# Designing an antibody Fv against L-rhamnose mutarotase

The target, L-rhamnose mutarotase from Georgenia faecalis: MAGELTAFMYVLEDGAGEEYDARHAQVWPEIVELMRGAGVEWYRLWRRDALVVGLMSSREPFRTTHDFLATHPVQVAWSGTMAHLFRETTDADGAPLVLREVFDLAHP

The starting Fv: VH: QVQLVQSGAEVKKPGSSVKVSCKAFGGNFNNLLISWVRQAPGQGLEWMGRIYPGRGLTNYAQKFQGRVTLIADKSTNTAYMELSSLRSEDTAVYYCAGWGVTKDGEVVEIWGQGTMVTVSS VL: DIQMTQSPSSLSASVGDRVTITCRASQGVSSFVAWYQQKPEKAPKSLIYAASNLFSGVPSRFSGSGSGTDFTLTISSLQPEDFATYYCQQYNVVPDTFGGGTKVEIK

Backbone model:
């Protein structure tokens, strides 16, 4: 990946995992279109219990892409359908829970 | 059902400010995305900005940057649009529109009735 | 800013006619176009979002299509209550922008 690779996380409410998985099996086509149009080139989510980890690559920096998506009407609507599943999605300043890279085998 | 009710018409002098309210009834105010759109007499629609009360996020049209402020008061379920340094070309009907999702996942959009703001000396 | 070029600016039609209104965006906006109907001295009424999805309560004679830069609103069989001004709006890139409107009048 030539662009920025960013890892991030969410924390779900206890017991929310099955519904979270079920909703992501039926992601709105408009969300997929929005992400692609925003320059998201690679995007995967993994879950273990209440912990969700995501990895995203985009043509623009992560913050630029995130800020565009976070206020888009389609994203707001989609997030609204799942708001009850989340316990923690942002830090105290309202920023996404970005994970610090601590090791890269390709650049030891 | 969500309903948006706006404050009444205003007559203002150039250089002053106006604050238009938009009160939400029914539904969840924190889940709305509220846009502000104006329409000058005989003209088309012009987008001014939007606010998401639940997230405290705002976007403004560059044309109004520095003159418009969008505010959400969660305790009264009321959004406000404040426009400063008024000029005669700001004479328009100002609308708020709420965009949201029902419990069933259905997208809805509700418009306020509009507020006429007249700027004249 | 993305310019939305709406055409025609006005048209005359009879009840029962098929009416097509177009919008072209100066840049791609994916499918994030909405359509509105407005009657004199009334707030706009939302018809379509995401290019092709009808809002609840909108008659099925209204339909929308398009992606990227070219979008259409179609009224399959014009009714007396459909004489109004119609606007498109892109909401993909801030600032949102409206087309100039299309006035649909009785022939």
């Amino acid at each position: 990946m030539a662009g920025e690779l960013t890892a991030f996380m969410y924390v779900l409410e206890d017991g929310a995992g099955e519904e979270y998985d079920a909703r992501h099996a039926q992601v709105w086509p408009e969300i997929v279109e929005l992400m692609r149009g925003a320059g998201v080139e690679w995007y995967r989510l993994w879950r273990r219990d209440a912990l969700v980890v995501g990895l995203m690559s985009s043509r623009e920096p992560f913050r630029t892409t995130h800020d565009f998506l976070a206020t888009h009407p389609v994203q707001v609507a989609w997030s609204g359908t799942m708001a009850h599943l989340f316990r923690e999605t942002t830090d105290a300043d309202g920023a996404p829970l970005v994970l610090r890279e601590v090791f890269d085998l390709a650049h030891p | 059902q969500v309903q948006l009710v706006q404050s009444g018409a205003e007559v203002k002098k150039p250089g002053s400010s106006v604050k238009v309210s938009c009160k939400a009834f029914g539904g969840n105010f924190n889940n709305l995305l509220i846009s502000w759109v104006r329409q000058a007499p005989g003209q088309g629609l012009e987008w001014m900005g939007r606010i998401y009360p639940g997230r405290g996020l705002t976007n403004y049209a560059q044309k109004f940057q520095g003159r418009v402020t969008l505010i959400a008061d969660k305790s009264t379920n009321t959004a406000y649009m404040e426009l400063s340094s008024l000029r005669s070309e700001d004479t328009a009907v100002y609308y708020c529109a709420g965009w949201g999702v029902t419990k069933d996942g259905e997208v809805v959009e509700i418009w306020g009735q509009g507020t006429m703001v007249t700027v004249s000396s | 800013d993305i310019q939305m070029t709406q055409s025609p600016s006005s048209l005359s039609a009879s009840v029962g006619d098929r009416v097509t209104i177009t919008c072209r965006a100066s840049q791609g906006v994916s499918s994030f176009v909405a359509w509105y109907q407005q009657k004199p001295e009334k707030a706009p009424k939302s018809l379509i979002y995401a290019a092709s999805n009808l809002f609840s309560g909108v008659p099925s004679r209204f339909s929308g299509s398009g992606s990227g830069t070219d979008f259409t609103l179609t009224i399959s069989s014009l009714q007396p209550e459909d004489f109004a001004t119609y606007y498109c709006q892109q909401y993909n890139v801030v600032p949102d922008t409206f087309g100039g409107g299309t006035k649909v009048e009785i022939k």

All structures here are computed, and each effect described comes from a model's assessment of the interface, not from measurement.

## The CDR3 loops

Binding after L:V94→G is predicted to be weaker. (H: and L: mark the binder's heavy and light chains, each numbered sequentially; residues without a prefix are the target's.) Neither valine nor glycine at this CDR-L3 position touches the target consistently, but H:N59 loses its hydrogen bond to T71. Glycine may act indirectly by loosening the loop. The starting Fv remains the working design.

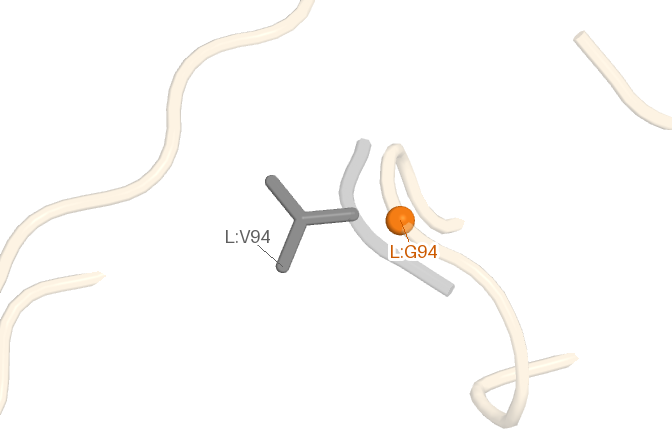
L:V94→G, with the old side chain gray and the new one orange; target residues, blue in these close-ups, are too distant to appear here. The close-ups each come from a single predicted structure, whose polar contacts are dashed; the text follows the consensus of the predictions, so the two can differ.

H:W99→L strengthens predicted binding. In CDR-H3, tryptophan rests against P73 alone, whereas leucine reaches P73, V76 and A77. A smaller, more flexible hydrocarbon seems to fit this nonpolar helical surface better. Elsewhere, H:R55 gains a hydrogen bond to H66 and L:N92 loses one to H72. This candidate becomes the working design.

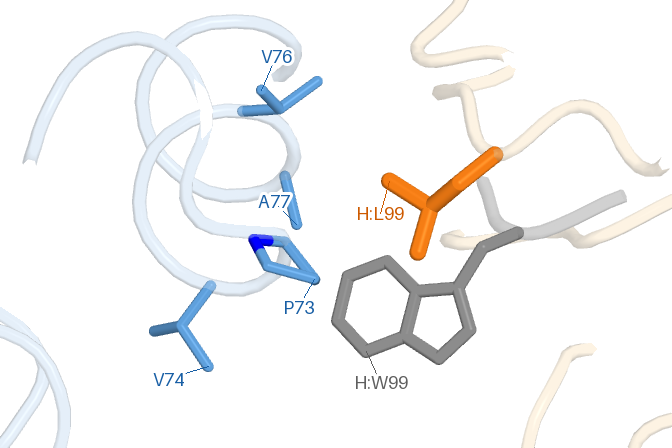
H:W99→L beside target P73, V74, V76 and A77.

With L:N92→L, modelled binding weakens. The CDR-L3 asparagine only grazes F68, and leucine grazes F68 and H72. The contacts do not explain the decline, though leucine may add a greasy side chain without burying it. Asparagine stays.

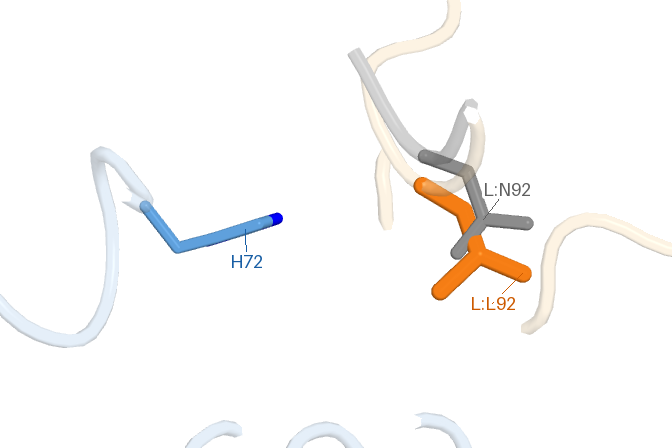
L:N92→L beside target H72.

## CDR-L1 and CDR-H2

L:F32→V brings a large predicted loss of affinity. The CDR-L1 phenylalanine lies against E33, L34, H72 and V74, bridging two segments of the target. With valine, the model cannot place the binder reliably, so no new contacts can be read. Valine is probably too short to span the site, and phenylalanine is kept.

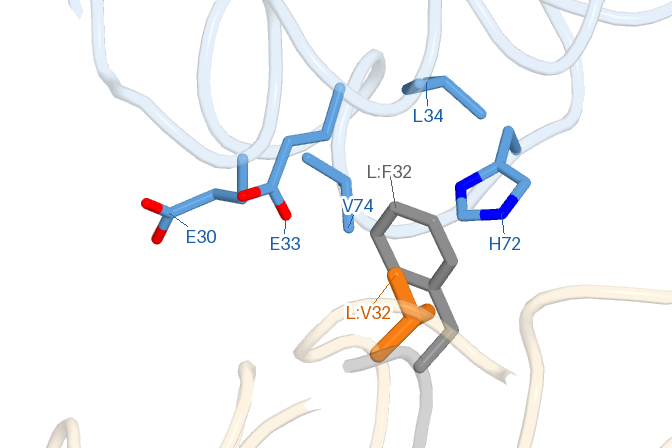
L:F32→V with target E30, E33, L34, H72 and V74.

The computed consequence of H:L57→H is greatly weakened binding. Leucine in CDR-H2 sits against D67 and T71, while histidine touches only A70. H:Y52 also loses V76, and H:L99 loses A77. The flat, polar ring apparently cannot take leucine's place and disturbs packing farther away. The candidate is dropped.

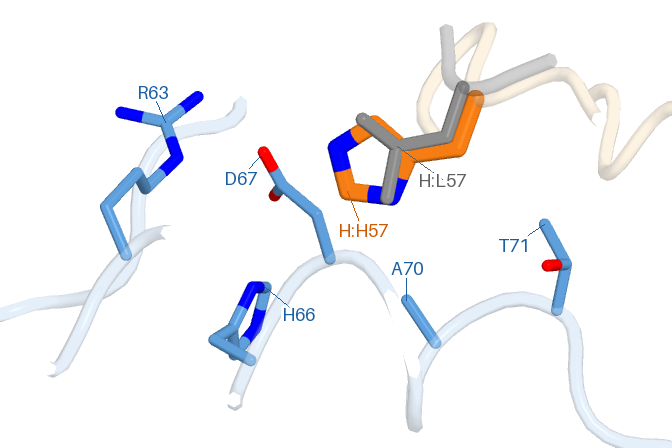
H:L57→H near target D67, A70 and T71.

## The surface from H72 to A83

Judged against the working design, H:N31→R together with L:Y91→F confers improved predicted binding. In CDR-H1, asparagine only brushes V76 and A83, while the longer arginine settles against A83. In CDR-L3, phenylalanine keeps tyrosine's backbone hydrogen bond to H72 and its contacts with H72, P73 and V74, so the hydroxyl looks dispensable. Neither substitution is tested alone, so the gain belongs to the pair. Both are carried forward.

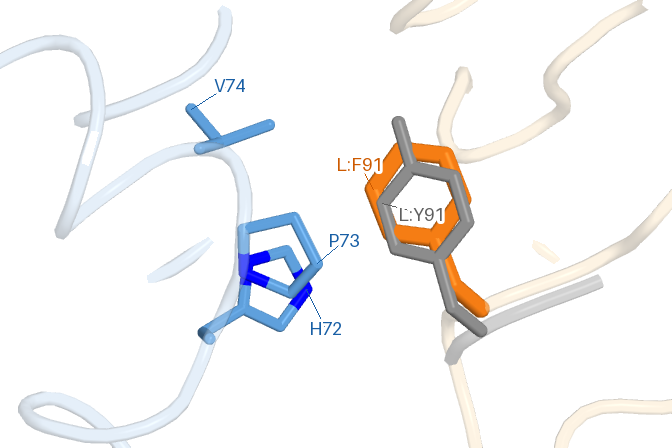
L:Y91→F beside target H72, P73 and V74.

Binding after H:V101→N and L:F32→Q is expected to be much weaker. The CDR-H3 valine covers A77, G80 and T81, but asparagine retains only G80. Glutamine hydrogen-bonds to H72 yet gives up phenylalanine's contacts with E33, L34 and V74. New hydrogen bonds apparently do not repay the lost packing, although the cost cannot be divided between the substitutions. Neither is kept.

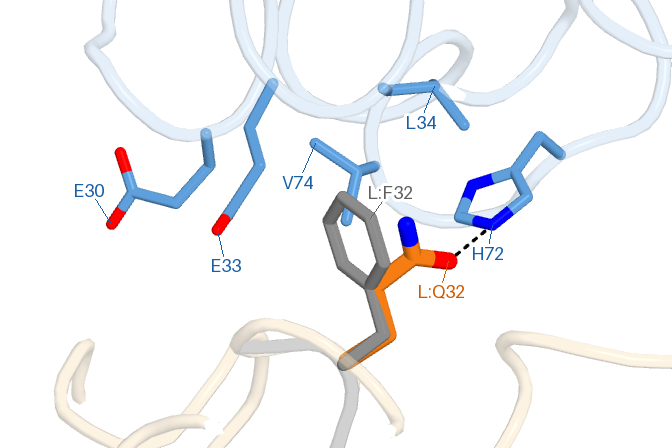
L:F32→Q with target E30, E33, L34, H72 and V74.

Combining H:R31→D with H:L33→V sharply weakens predicted binding. Aspartate loses arginine's contact with A83 and finds no lasting replacement. Leucine spans T71, P73 and V76, whereas valine reaches only V76. The binder shifts, and the salt bridge from H:R55 to D67 disappears. Both CDR-H1 side chains get shorter and one reverses charge, so the cause is not isolated. The working design is unchanged.

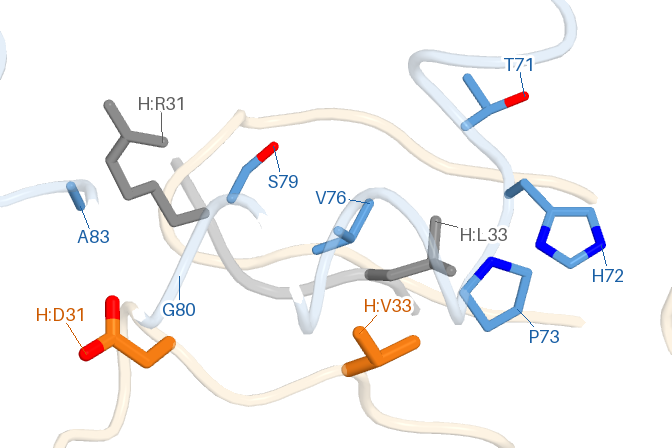
H:R31→D and H:L33→V near target T71, P73, V76 and A83.

## The edges near E33 and T81

With L:S30→G, modelled binding holds roughly steady. The CDR-L1 serine leans on E33, and glycine scarcely reaches it. This small contact seems to contribute little. With no gain from the change, serine stays.

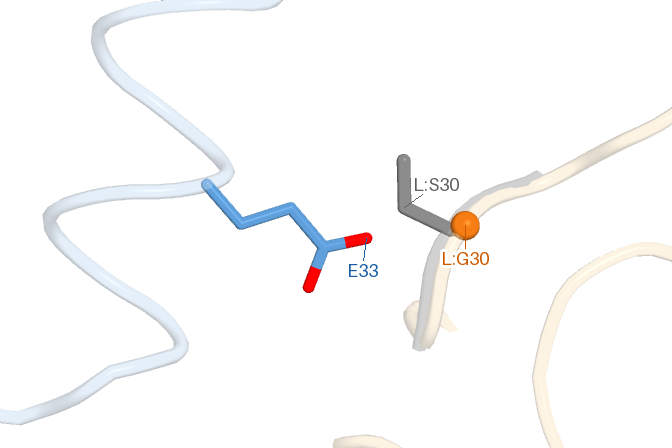
L:S30→G beside target E33.

H:G105→L likewise has little predicted effect on affinity. Glycine in CDR-H3 skims T81, while leucine makes fuller contact with T81 and H84. Extra contact at the rim need not improve an interface, perhaps because it stays partly exposed to water. Glycine is retained.

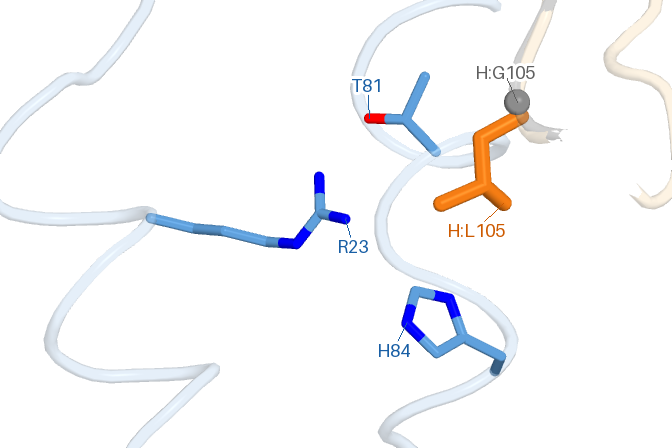
H:G105→L with target R23, T81 and H84.

The expected consequence of L:A50→H is weakened binding. Alanine in CDR-L2 lightly touches E30 and V74. Histidine presses against E30 and hydrogen-bonds to E33, so the contacts alone do not account for the loss. Stripping water from these polar groups may cost more than the new bond returns. The candidate is set aside.

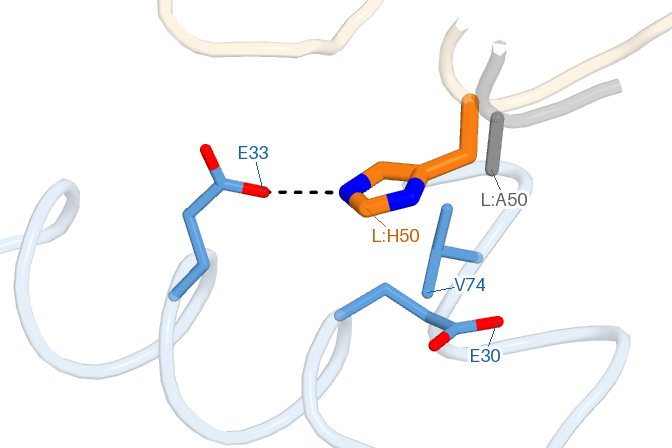
L:A50→H with target E30, E33 and V74.

## Around the P73–T81 helix

Relative to the working design, L:F91→T confers about the same predicted binding. Threonine loses the ring's packing against H72, P73 and V74 but preserves the backbone hydrogen bond to H72. Tyrosine, phenylalanine and threonine all make that bond, suggesting that the main chain matters more here than the side chain. Phenylalanine remains.

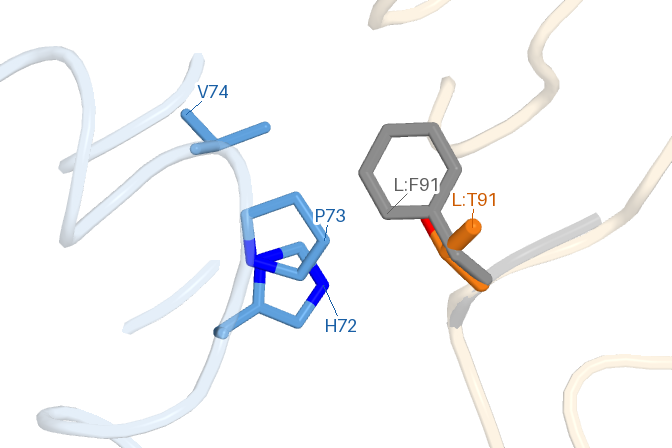
L:F91→T beside target H72, P73 and V74.

Binding after H:V101→L is computed to be weaker. Leucine keeps G80 and T81 but loses A77, and the salt bridge between H:R55 and D67 is lost too. Asparagine also missed A77, so valine's compact shape, branched close to the backbone, may matter beyond its hydrophobicity. Valine stays.

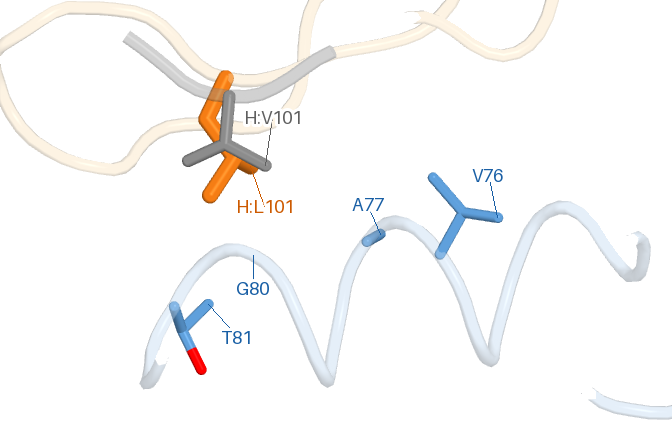
H:V101→L with target V76, A77, G80 and T81.

## Near A70 and E33

H:Y52→N strengthens predicted binding. The CDR-H2 tyrosine rests on V76, whereas asparagine hydrogen-bonds to the backbone of A70. Meanwhile H:R55 gains contact with T90 and loses both its salt bridge to D67 and its closeness to the like-charged R63. A short amide plausibly suits this accessible stretch of backbone, especially as other binder residues still cover V76. This candidate becomes the working design.

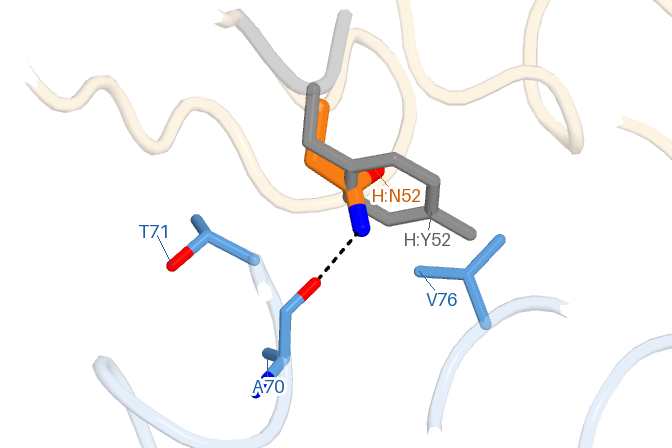
H:Y52→N with target A70, T71 and V76.

With L:S30→N and L:F32→H, modelled binding weakens. Asparagine touches E33 as serine does. Histidine keeps E33, L34 and H72 and adds a hydrogen bond to the backbone of E30, but loses V74. Like the valine and glutamine candidates, this suggests that L:32 needs a large nonpolar ring, though the substitution at L:30 may contribute. Neither is adopted.

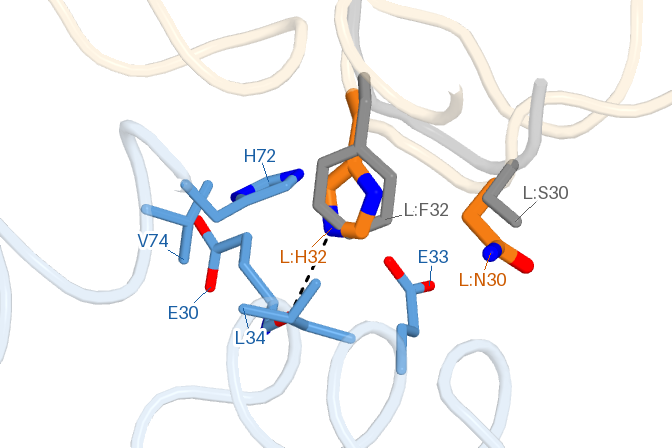
L:S30→N and L:F32→H with target E30, E33, L34, H72 and V74.

## What the target asks of a binder

The best design carries H:N31→R, H:Y52→N, H:W99→L and L:Y91→F. Its interface is modelled with confidence, and its predicted binding is far better than that of the starting Fv.

Its sequence: VH: QVQLVQSGAEVKKPGSSVKVSCKAFGGNFNRLLISWVRQAPGQGLEWMGRINPGRGLTNYAQKFQGRVTLIADKSTNTAYMELSSLRSEDTAVYYCAGLGVTKDGEVVEIWGQGTMVTVSS VL: DIQMTQSPSSLSASVGDRVTITCRASQGVSSFVAWYQQKPEKAPKSLIYAASNLFSGVPSRFSGSGSGTDFTLTISSLQPEDFATYYCQQFNVVPDTFGGGTKVEIK

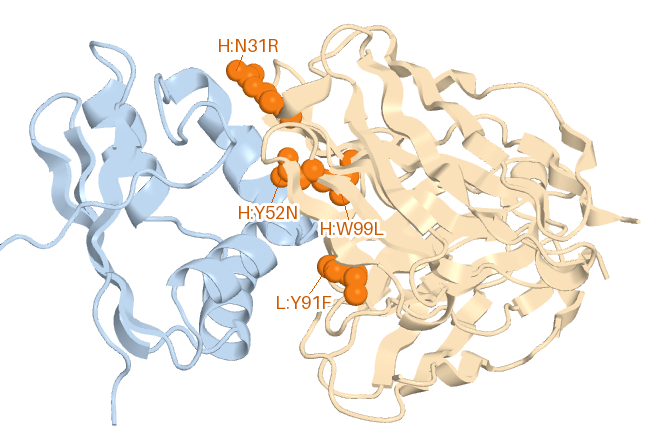
The final complex, with the target pale blue, the binder pale orange and side chains that differ from the start as orange spheres.

The predictions favor close nonpolar packing along the target from D67 to T81. That means an aromatic ring at L:32 bridging L34, H72 and V74, leucine at H:57 against D67 and T71, leucine at H:99 over V76 and A77, and valine at H:101 over A77, G80 and T81. They also favor keeping H:L33 and H:R31, although the evidence for these comes only from paired substitutions.

The favored polar contacts include H:N52 to the A70 backbone, H:N59 to T71, and the backbone of L:91 to H72. L:30 and the side chain at L:91 tolerate something smaller, and H:105 something larger, without predicted benefit.

The predictions argue against shrinking L:F32, trading nonpolar packing for polar side chains at L:32 or H:57, enlarging H:V101, and introducing histidine at L:50, leucine at L:92 or glycine at L:94.